Antibody recognition of a basic surface on ribosomal protein uS17c

The surface this antibody covers has two parts: a set of strands where hydrophobic side chains lie beside lysines, and a loop rich in lysine and arginine. It belongs to the small ribosomal subunit protein uS17c of Phaeodactylum tricornutum. All structures and changes in binding described here come from computation, not from measurement.

Target sequence: MPVKQQIGIVISNKMQKTIVVKIENRYPHPMYSKTLIKTKKYLAHDELGECNIGDQVLVEECRPLSKRKRWKLIKILSKSSLIN

Starting antibody Fv: VH: EVQLVESGGGLVQPGGSLRLSCAASGFSVRDGIINWVRQAPGKGLEWVGEIESDGDDVTTHYAESVKGRFTISRDDSKNSLYLQMNSLKTEDTAVYYCARGHSPILHQLIGEDIEHPWGQGTTVTVSS VL: DIVMTQTPLSLSVTPGQPASISCKSSQSLLLLDGKNPLNWVLQKPGQSPQRLIYEASNRASGVPDRFSGSGSGTDFTLKISRVEAEDVGVYYCMQEYKINTFGQGTKLEIK

Folding the sequences together gives this model.
């Protein structure tokens, strides 16, 4: 079964091993030649506690598939230097 | 002060419609979870539905007993939620509450002092 | 739907004595991060409901420390270490794992 992966920016790491990730979805407007941007926040599990605010991360969708789902950190794609 | 206030209850005949309001103060309806919960006379609490908001991204869910008949919506200009109830049945007779649900995302972003109020309730009576 | 089953449905307690209410779910509520989205709610006579416990074991703001929640997966417990007259009412568990469902309620009375 394919699992959904997303790229986002860490916006909170206040709680142990849990991050909030902001994900931006872009899609074309059906009637105009401009891009529509939607953002959504997800809760992701950072098992090793590695993430800092501003890091770009790859996360993977996990069970449950309901509103209480948790994403899983797969890897940090880019570290923010502003958080050190 | 964080508060929820329901209004719009009343007497309606079976098959009729009614819209309930839930006005929020002290927090924005644009973020987090609001539930609608009802209590029939002499009975326990029954979850009716929810609206989960992340700014403009809105998701709603409903109990099977009301799916297709009830709709939850958000009015940002009034910082309020609505419960539109159509095709009402006598078993829909209850006190209706709105209540702030726990949002883990919002809790992590804001902190542990988030209040989770319930409103005072508004009574809906469906009877001939 | 996830069915929540409370026991007992009614409880009569002498003031100062402990009370314990059980809540069982028809499927596990355990999330990947080890949390259980299980709430306890109290409705005092003639009042709106109020939240006591969230995520199985966390007390809501303003809730006395004589209330404690525990459990994981399918089995959850609310304990009151010393029951007081103001604790009378109906206690509900509610899961938030998949939509929401309430237990049947447990009526607590003072002997």
């Amino acid at each position: 079964m394919p699992v959904k992966q997303q790229i986002g920016i860490v916006i909170s790491n206040k709680m142990q091993k849990t991050i909030v990730v902001k994900i931006e979805n872009r899609y074309p407007h059906p009637m105009y030649s401009k891009t529509l941007i939607k953002t959504k926040k997800y809760l992701a599990h950072d098992e090793l506690g590695e993430c800092n605010i501003g890091d770009q991360v790859l996360v993977e969708e996990c069970r449950p598939l309901s509103k209480r789902k948790r994403w899983k950190l797969i890897k940090i794609l880019s570290k923010s230097s502003l958080i050190n | 002060e964080v508060q929820l206030v329901e209004s719009g209850g009343g007497l309606v005949q079976p098959g009729g419609s009614l819209r309930l309001s839930c006005a929020a103060s002290g927090f924005s309806v644009r973020d987090g979870i609001i539930n609608w919960v009802r209590q029939a006379p002499g009975k326990g609490l029954e979850w009716v539905g929810e609206i989960e908001s992340d700014g403009d991204d809105v998701t709603t869910h409903y109990a099977e007993s009301v799916k297709g008949r009830f709709t939850i919506s958000r009015d940002d200009s009034k910082n309020s939620l609505y419960l539109q109830m159509n095709s009402l049945k006598t078993e829909d007779t209850a006190v209706y509450y709105c209540a702030r649900g726990h949002s883990p995302i919002l809790h992590q972003l804001i902190g542990e002092d988030i209040e989770h109020p319930w409103g005072q309730g508004t009574t809906v009576t469906v009877s001939s | 739907d996830i069915v929540m089953t409370q026991t007992p449905l009614s409880l009569s307690v002498t003031p100062g004595q402990p009370a314990s209410i059980s809540c069982k779910s028809s499927q596990s509520l355990l999330l990947l991060d080890g949390k259980n989205p299980l709430n306890w709610v109290l409705q005092k006579p003639g009042q709106s409901p109020q939240r006591l416990i969230y995520e199985a074991s966390n007390r809501a703001s303003g809730v006395p420390d004589r209330f404690s929640g525990s459990g994981s997966g399918t089995d959850f417990t609310l304990k009151i270490s010393r029951v007081e007259a103001e604790d009378v009412g109906v206690y509900y568990c509610m899961q938030e794992y998949k939509i929401n469902t309430f237990g049947q309620g447990t009526k607590l009375e003072i002997k």

Numbering runs sequentially along each chain and follows no antibody scheme. Antibody residues are marked heavy or light, and unmarked residues are the target's.

At the start, heavy I105, Q108 and L109 of CDR-H3 lie against the strands around the target's V20. In CDR-H2, heavy D54 and D57 pair with the target's K41 and K40, while the light chain meets the basic stretch from P64 to R70. Each trial mutates the best design so far, called the incumbent, and is compared with it.

Trial 1 makes light Y97Q in CDR-L3, where the tyrosine rests against P64 and has a backbone hydrogen bond to S66. Predicted affinity is essentially unchanged, and the starting design stays. The glutamine lies against S66, and its backbone bonds to that of K67, which suggests that the ring is dispensable.

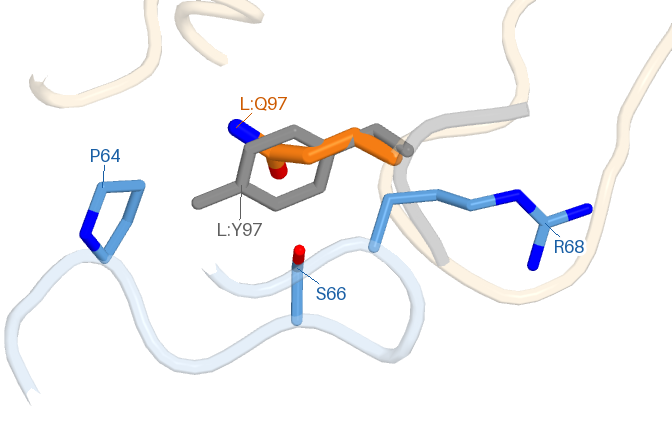
Light Y97Q beside the target's P64, S66 and R68, with the old side chain gray, the new one orange and target residues blue. Dashes in these pictures mark polar contacts in a single prediction; some don't hold up in repeat predictions, and the text doesn't count them.

Trial 2 combines heavy D54Q/I105Y/Q108L. The aspartate holds K41 by a salt bridge and a hydrogen bond to its backbone, and the isoleucine contacts V20, K41, Y42 and L43. The glutamine touches M15, T18 and V20 and hydrogen-bonds to S12 and the T18 backbone. Computed binding goes down sharply, and the set is dropped. No reliable pose emerges, so lost charge, added bulk and missing hydrogen bonds all remain possible causes.

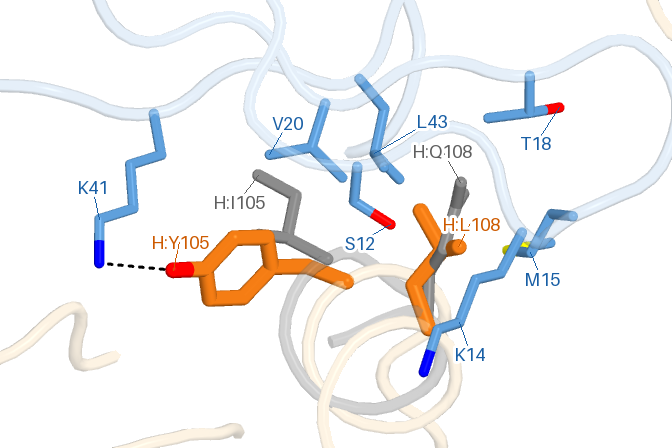
Heavy Q108L and I105Y among the target's S12, M15, T18, V20, K41 and L43.

Trial 3 introduces light L31D/E96D/Y97F. The leucine, in CDR-L1, lies against P64, R68 and R70, the glutamate forms a salt bridge with R68, and the tyrosine meets P64 and S66. The modelled interface improves, and this design becomes the incumbent. Light D31 now pairs with R70, while light D96 and F97 only graze the loop. An acid facing an arginine is a plausible source of the gain, although the mutations are not tested separately.

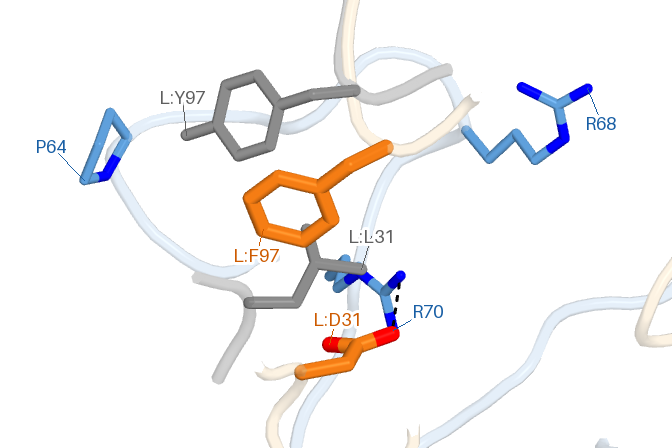
Light L31D and Y97F near the target's P64, R68 and R70.

Trial 4, light D31N, replaces the acid paired with R70 by its amide. The modelled interaction gets much weaker, and the aspartate stays. The variant cannot be placed on the target with confidence. Because asparagine has almost the same shape, the charge probably matters to a small polar residue here, even though the starting design managed with a leucine's nonpolar contacts.

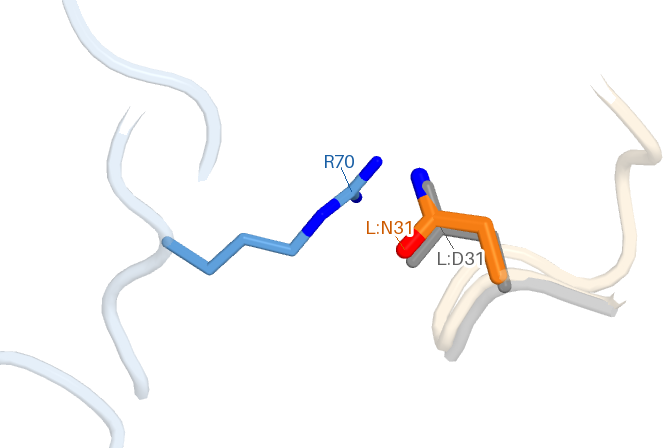
Light D31N laid onto the incumbent's pose, beside the target's R70.

Trial 5 makes light D31E/D96E/F97Y, lengthening the acid that pairs with R70 and restoring the original residues at two positions that skim S66 to R68. Computed binding holds about level, so the incumbent stands. Light E31 keeps the salt bridge and light Y97 contacts L65, S66 and the K67 backbone, but heavy E50 loses a bridge to R68. Either acid seems able to serve at light position 31.

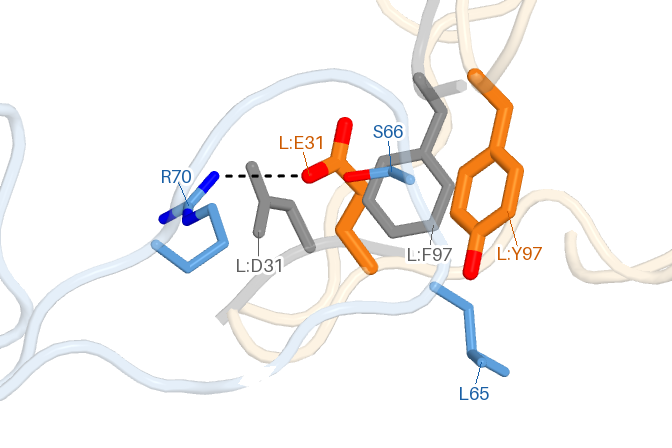
Light F97Y and D31E with the target's L65, S66 and R70.

In trial 6, heavy D54W replaces an aspartate that lies against K40 and K41 and engages both the charge and the backbone of K41. Predicted affinity falls steeply, and the mutation is discarded. There is no dependable structure to inspect. Tryptophan cannot form the salt bridge and may also crowd the lysines, and either effect could account for the loss.

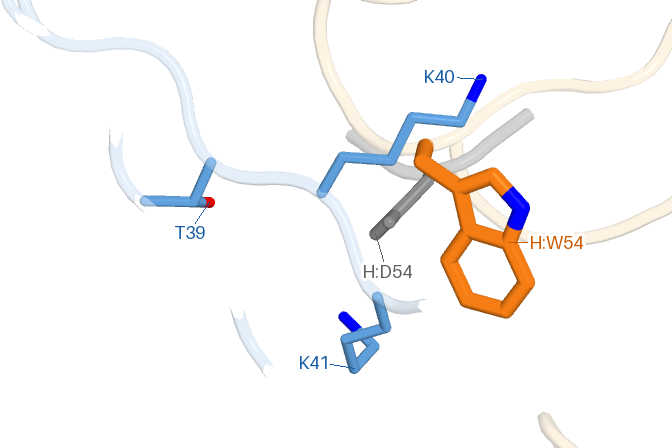
Heavy D54W laid onto the incumbent's pose, near the target's T39, K40 and K41.

Trial 7 joins heavy E52Q to light L32S/F97M. The old residues make only glancing contact: the glutamate with R68, the leucine with C62, and the phenylalanine with S66 and K67. The variant is expected to be a far weaker binder and is set aside. Its pose is uncertain, and such faint contacts do not explain the result, though removing an acid near a basic loop may contribute.

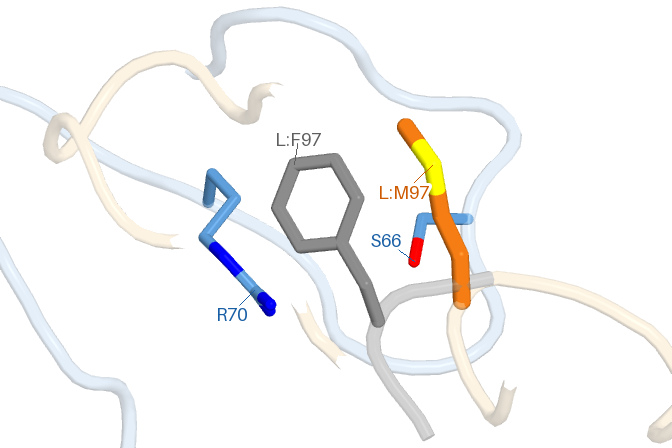
Light F97M with the target's S66 and R70.

Trial 8 tests heavy E50D/I105Q with light K98Q. The glutamate bridges to K67 and R68, the isoleucine sits against K41, Y42 and L43, and the lysine has a backbone hydrogen bond to K67. The modelled interface deteriorates badly, leaving the incumbent in place. No trustworthy pose results. A shorter acid may fall short of its partners, and an amide may suit the strands less well than isoleucine does.

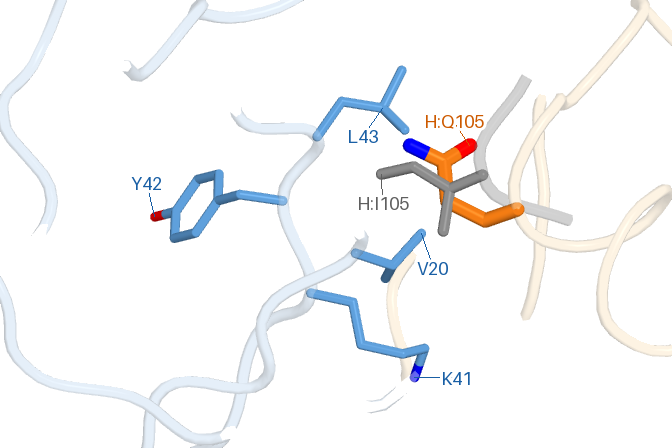
Heavy I105Q laid onto the incumbent's pose, by the target's V20, K41, Y42 and L43.

Trial 9 makes heavy D57N, neutralizing an aspartate that touches K40 and forms a salt bridge with it. Predicted affinity hardly moves, and the mutation is not kept. The asparagine hydrogen-bonds to the backbone of T39 instead. The new bond may compensate, or the original ion pair may be worth little.

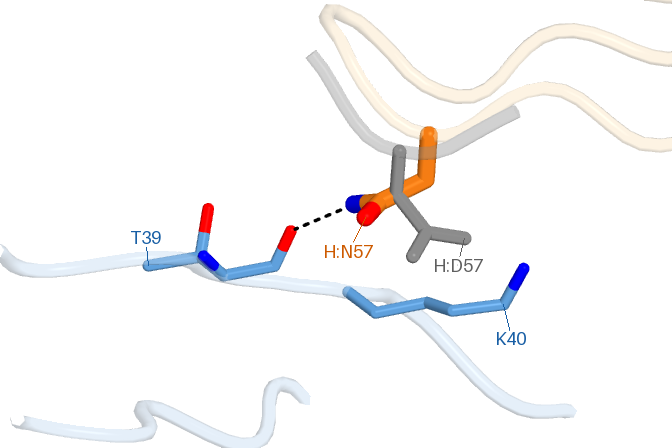
Heavy D57N next to the target's T39 and K40.

Trial 10, light N100D, puts a charge on a CDR-L3 residue that hydrogen-bonds to K67. The modelled interaction is about as strong as before, and the asparagine remains. The aspartate does form a salt bridge with K67, but the cost of drawing charged groups out of water may cancel the attraction.

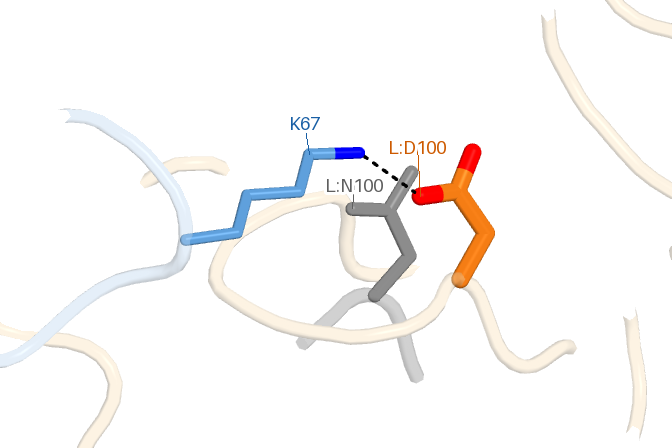
Light N100D next to the target's K67.

Trial 11 combines heavy I110P with light L32Y/N100S. The isoleucine brushes K14, the leucine just reaches C62, and the asparagine bonds to K67. Computed binding goes down a long way, and none of these mutations is retained. Without a credible pose the cause stays open: proline could distort CDR-H3, or tyrosine could be too large for its site.

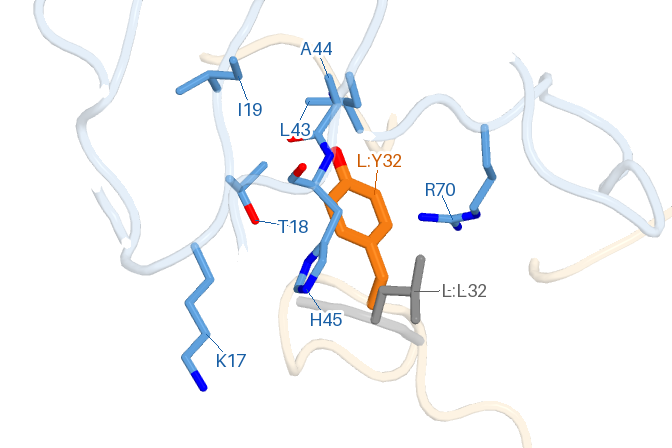
Light L32Y laid onto the incumbent's pose, near the target's T18, L43, H45 and R70.

Trial 12 introduces heavy S103D at a CDR-H3 serine that has no lasting contact with the target. Predicted affinity rises, making this the new incumbent. The aspartate forms a salt bridge with R68, which heavy E50 gives up. Heavy P104 also settles against L43 and heavy I105 against V20, so the gain may reflect better seating of the loop as well as charge pairing.

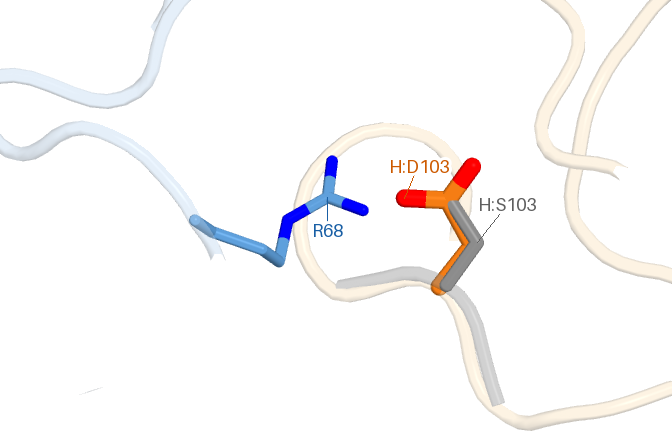
Heavy S103D with the target's R68.

Trial 13 changes the same position with heavy D103W, removing the acid paired with R68. The modelled interaction gets weaker, and the aspartate is kept. Tryptophan makes only marginal contact with K41, and heavy I105 parts from V20. The large ring apparently finds too little surface to make up for what is lost.

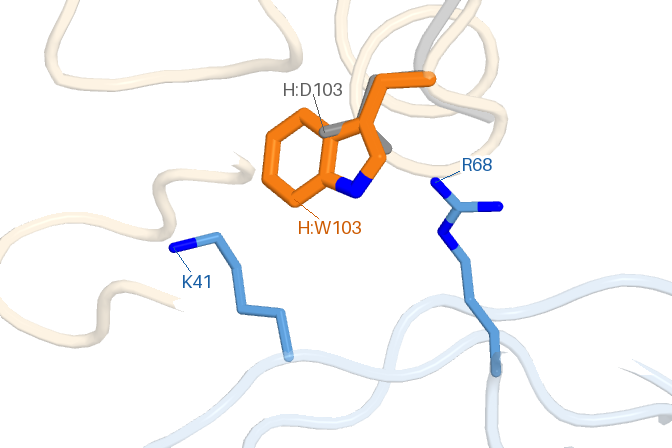
Heavy D103W near the target's K41 and R68.

Trial 14 tests light D31E alone, at an aspartate that now hydrogen-bonds to S66 and pairs with R70. Computed binding is little changed, and the incumbent stays. Glutamate preserves both interactions, again suggesting that length matters little. Elsewhere, light D96 gains bridges to K67 and R68, while heavy D103 loses its bridge to R68 and light D33 its bridge to R70. The acids around this loop seem able to trade partners.

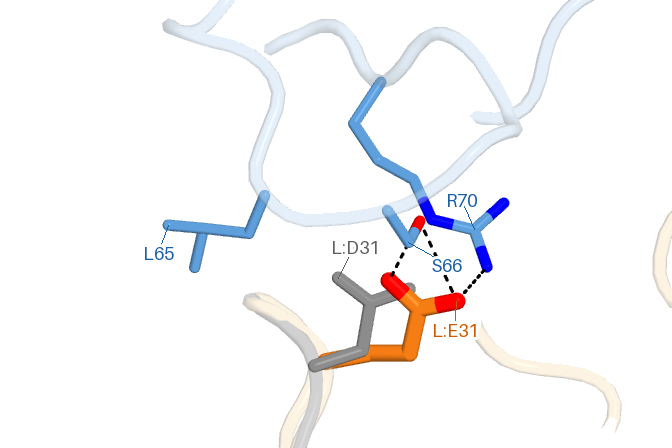
Light D31E beside the target's L65, S66 and R70.

Trial 15 makes heavy H107L/Q108M with light K98G. The histidine rests on M15, the glutamine contacts M15, T18 and V20 and bonds to the T18 backbone, and the lysine skims L65 to K67. The result is expected to be a stronger binder, and all three mutations are carried forward.

Heavy L107 still meets M15. Heavy M108 spreads across S12, N13, M15, T18, I19 and V20 with a backbone hydrogen bond to S12, and light G98 has one to K67. Nearby, heavy E50 switches from K67 to R68, which heavy D103 releases. A flexible, nonpolar methionine fitting this partly hydrophobic patch is an attractive explanation, but its share cannot be separated from the others.

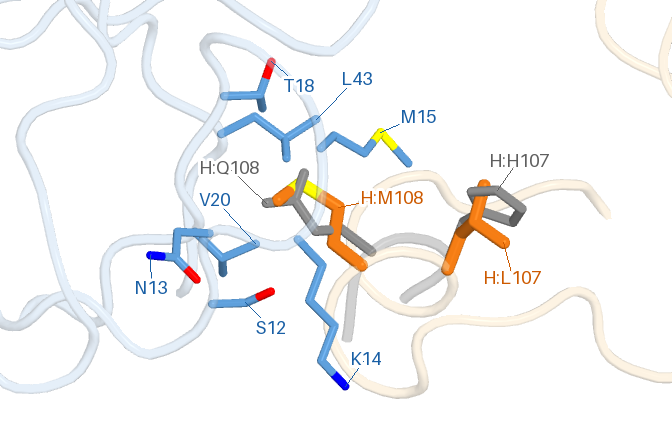
Heavy Q108M and H107L against the target's S12, N13, M15, T18 and V20.

Trial 16 introduces heavy I105Q/L107Y/I110D. The first isoleucine contacts V20 and K41 to L43, the leucine touches M15, and the second isoleucine scarcely reaches K14. Predicted affinity falls greatly, and the incumbent holds. No pose can be assigned with assurance. Both sets containing heavy I105Q fare poorly, which hints at a need for nonpolar contact there without proving it.

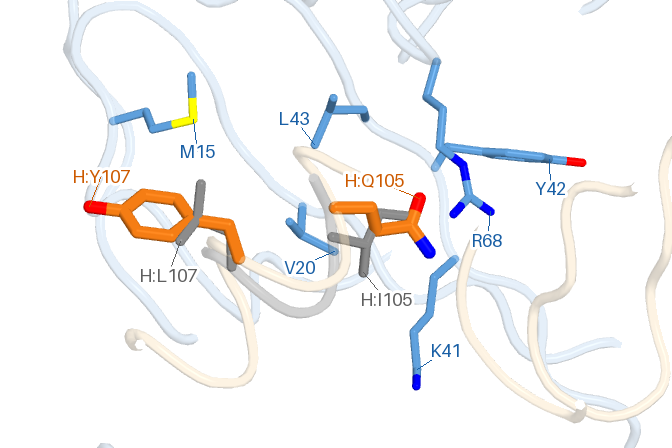
Heavy I105Q and L107Y near the target's M15, V20, K41, Y42 and L43.

Trial 17 makes heavy L109Y, at a leucine nestled against I11, V20 and K41. The modelled interface deteriorates severely, so the leucine stays. Tyrosine keeps only the I11 contact, and heavy L107 comes away from M15. The site probably fits a compact aliphatic side chain, whereas a long, rigid ring displaces the neighbouring part of the loop.

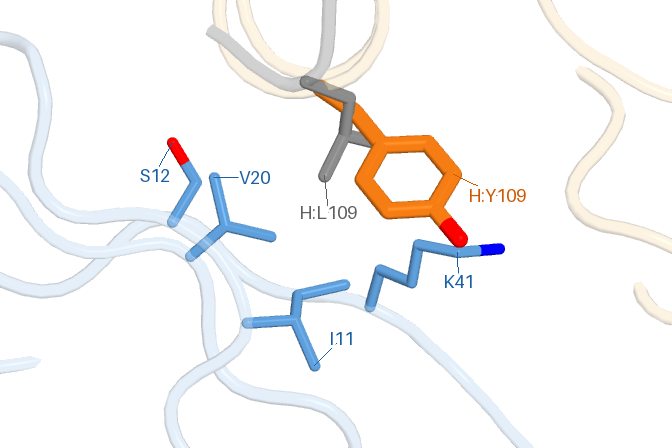
Heavy L109Y among the target's I11, S12, V20 and K41.

Trial 18 tests light N100W, where the asparagine by now only grazes K67. Computed binding goes up, and the variant becomes the incumbent. The tryptophan has no persistent contact with the target, so direct contact does not explain the gain. Heavy D103 takes R68 back from heavy E50, heavy P104 meets K67 and heavy I105 meets R68, while heavy L109 leaves V20 and light L32 leaves R63. The ring may act indirectly, by repositioning the antibody's loops.

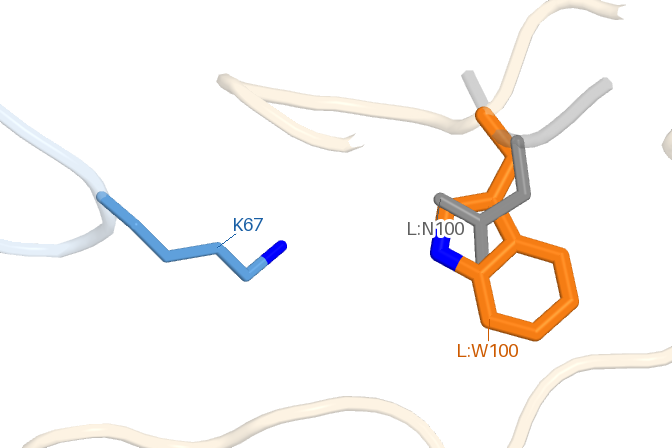
Light N100W with the target's K67.

The best design overall carries heavy S103D/H107L/Q108M and light L31D/E96D/Y97F/K98G/N100W. It is expected to be a far stronger binder than the starting antibody, and its interface is predicted with confidence.

Final sequence: VH: EVQLVESGGGLVQPGGSLRLSCAASGFSVRDGIINWVRQAPGKGLEWVGEIESDGDDVTTHYAESVKGRFTISRDDSKNSLYLQMNSLKTEDTAVYYCARGHDPILLMLIGEDIEHPWGQGTTVTVSS VL: DIVMTQTPLSLSVTPGQPASISCKSSQSLLDLDGKNPLNWVLQKPGQSPQRLIYEASNRASGVPDRFSGSGSGTDFTLKISRVEAEDVGVYYCMQDFGIWTFGQGTKLEIK

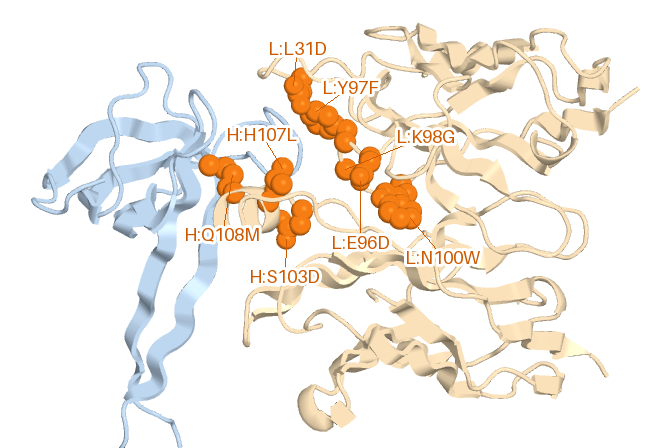
The whole final complex, with the target pale blue, the antibody pale orange and the side chains that differ from the start as orange spheres.

On the strands, the predictions favor nonpolar, nonaromatic side chains from CDR-H3: heavy I105 along K41 to L43, heavy M108 over the patch around M15 and V20, and heavy L109 against I11 and K41. Of these, only the leucine is tested by a single mutation. Beside them, the predictions favor an aspartate at heavy position 54 to hold K41, whereas heavy position 57 accepts either aspartate or asparagine.

Along the basic loop, they favor an aspartate at heavy position 103, facing R68, and either acid at light position 31. Partners here shift between models. In the final one, light D31 lies against S66, light D33 pairs with K69 and light D96 with K67, while light L32, F97 and G98 add packing or backbone hydrogen bonds. Tryptophan is favored at light position 100, although it makes no steady contact itself.

The predictions argue against large aromatic residues at heavy positions 54, 103 and 109, against asparagine at light position 31 and, less certainly, against glutamine at heavy position 105. An extra salt bridge does not always raise predicted affinity, so what they favor overall is a closely fitted hydrophobic CDR-H3 with acids at selected lysines and arginines around it.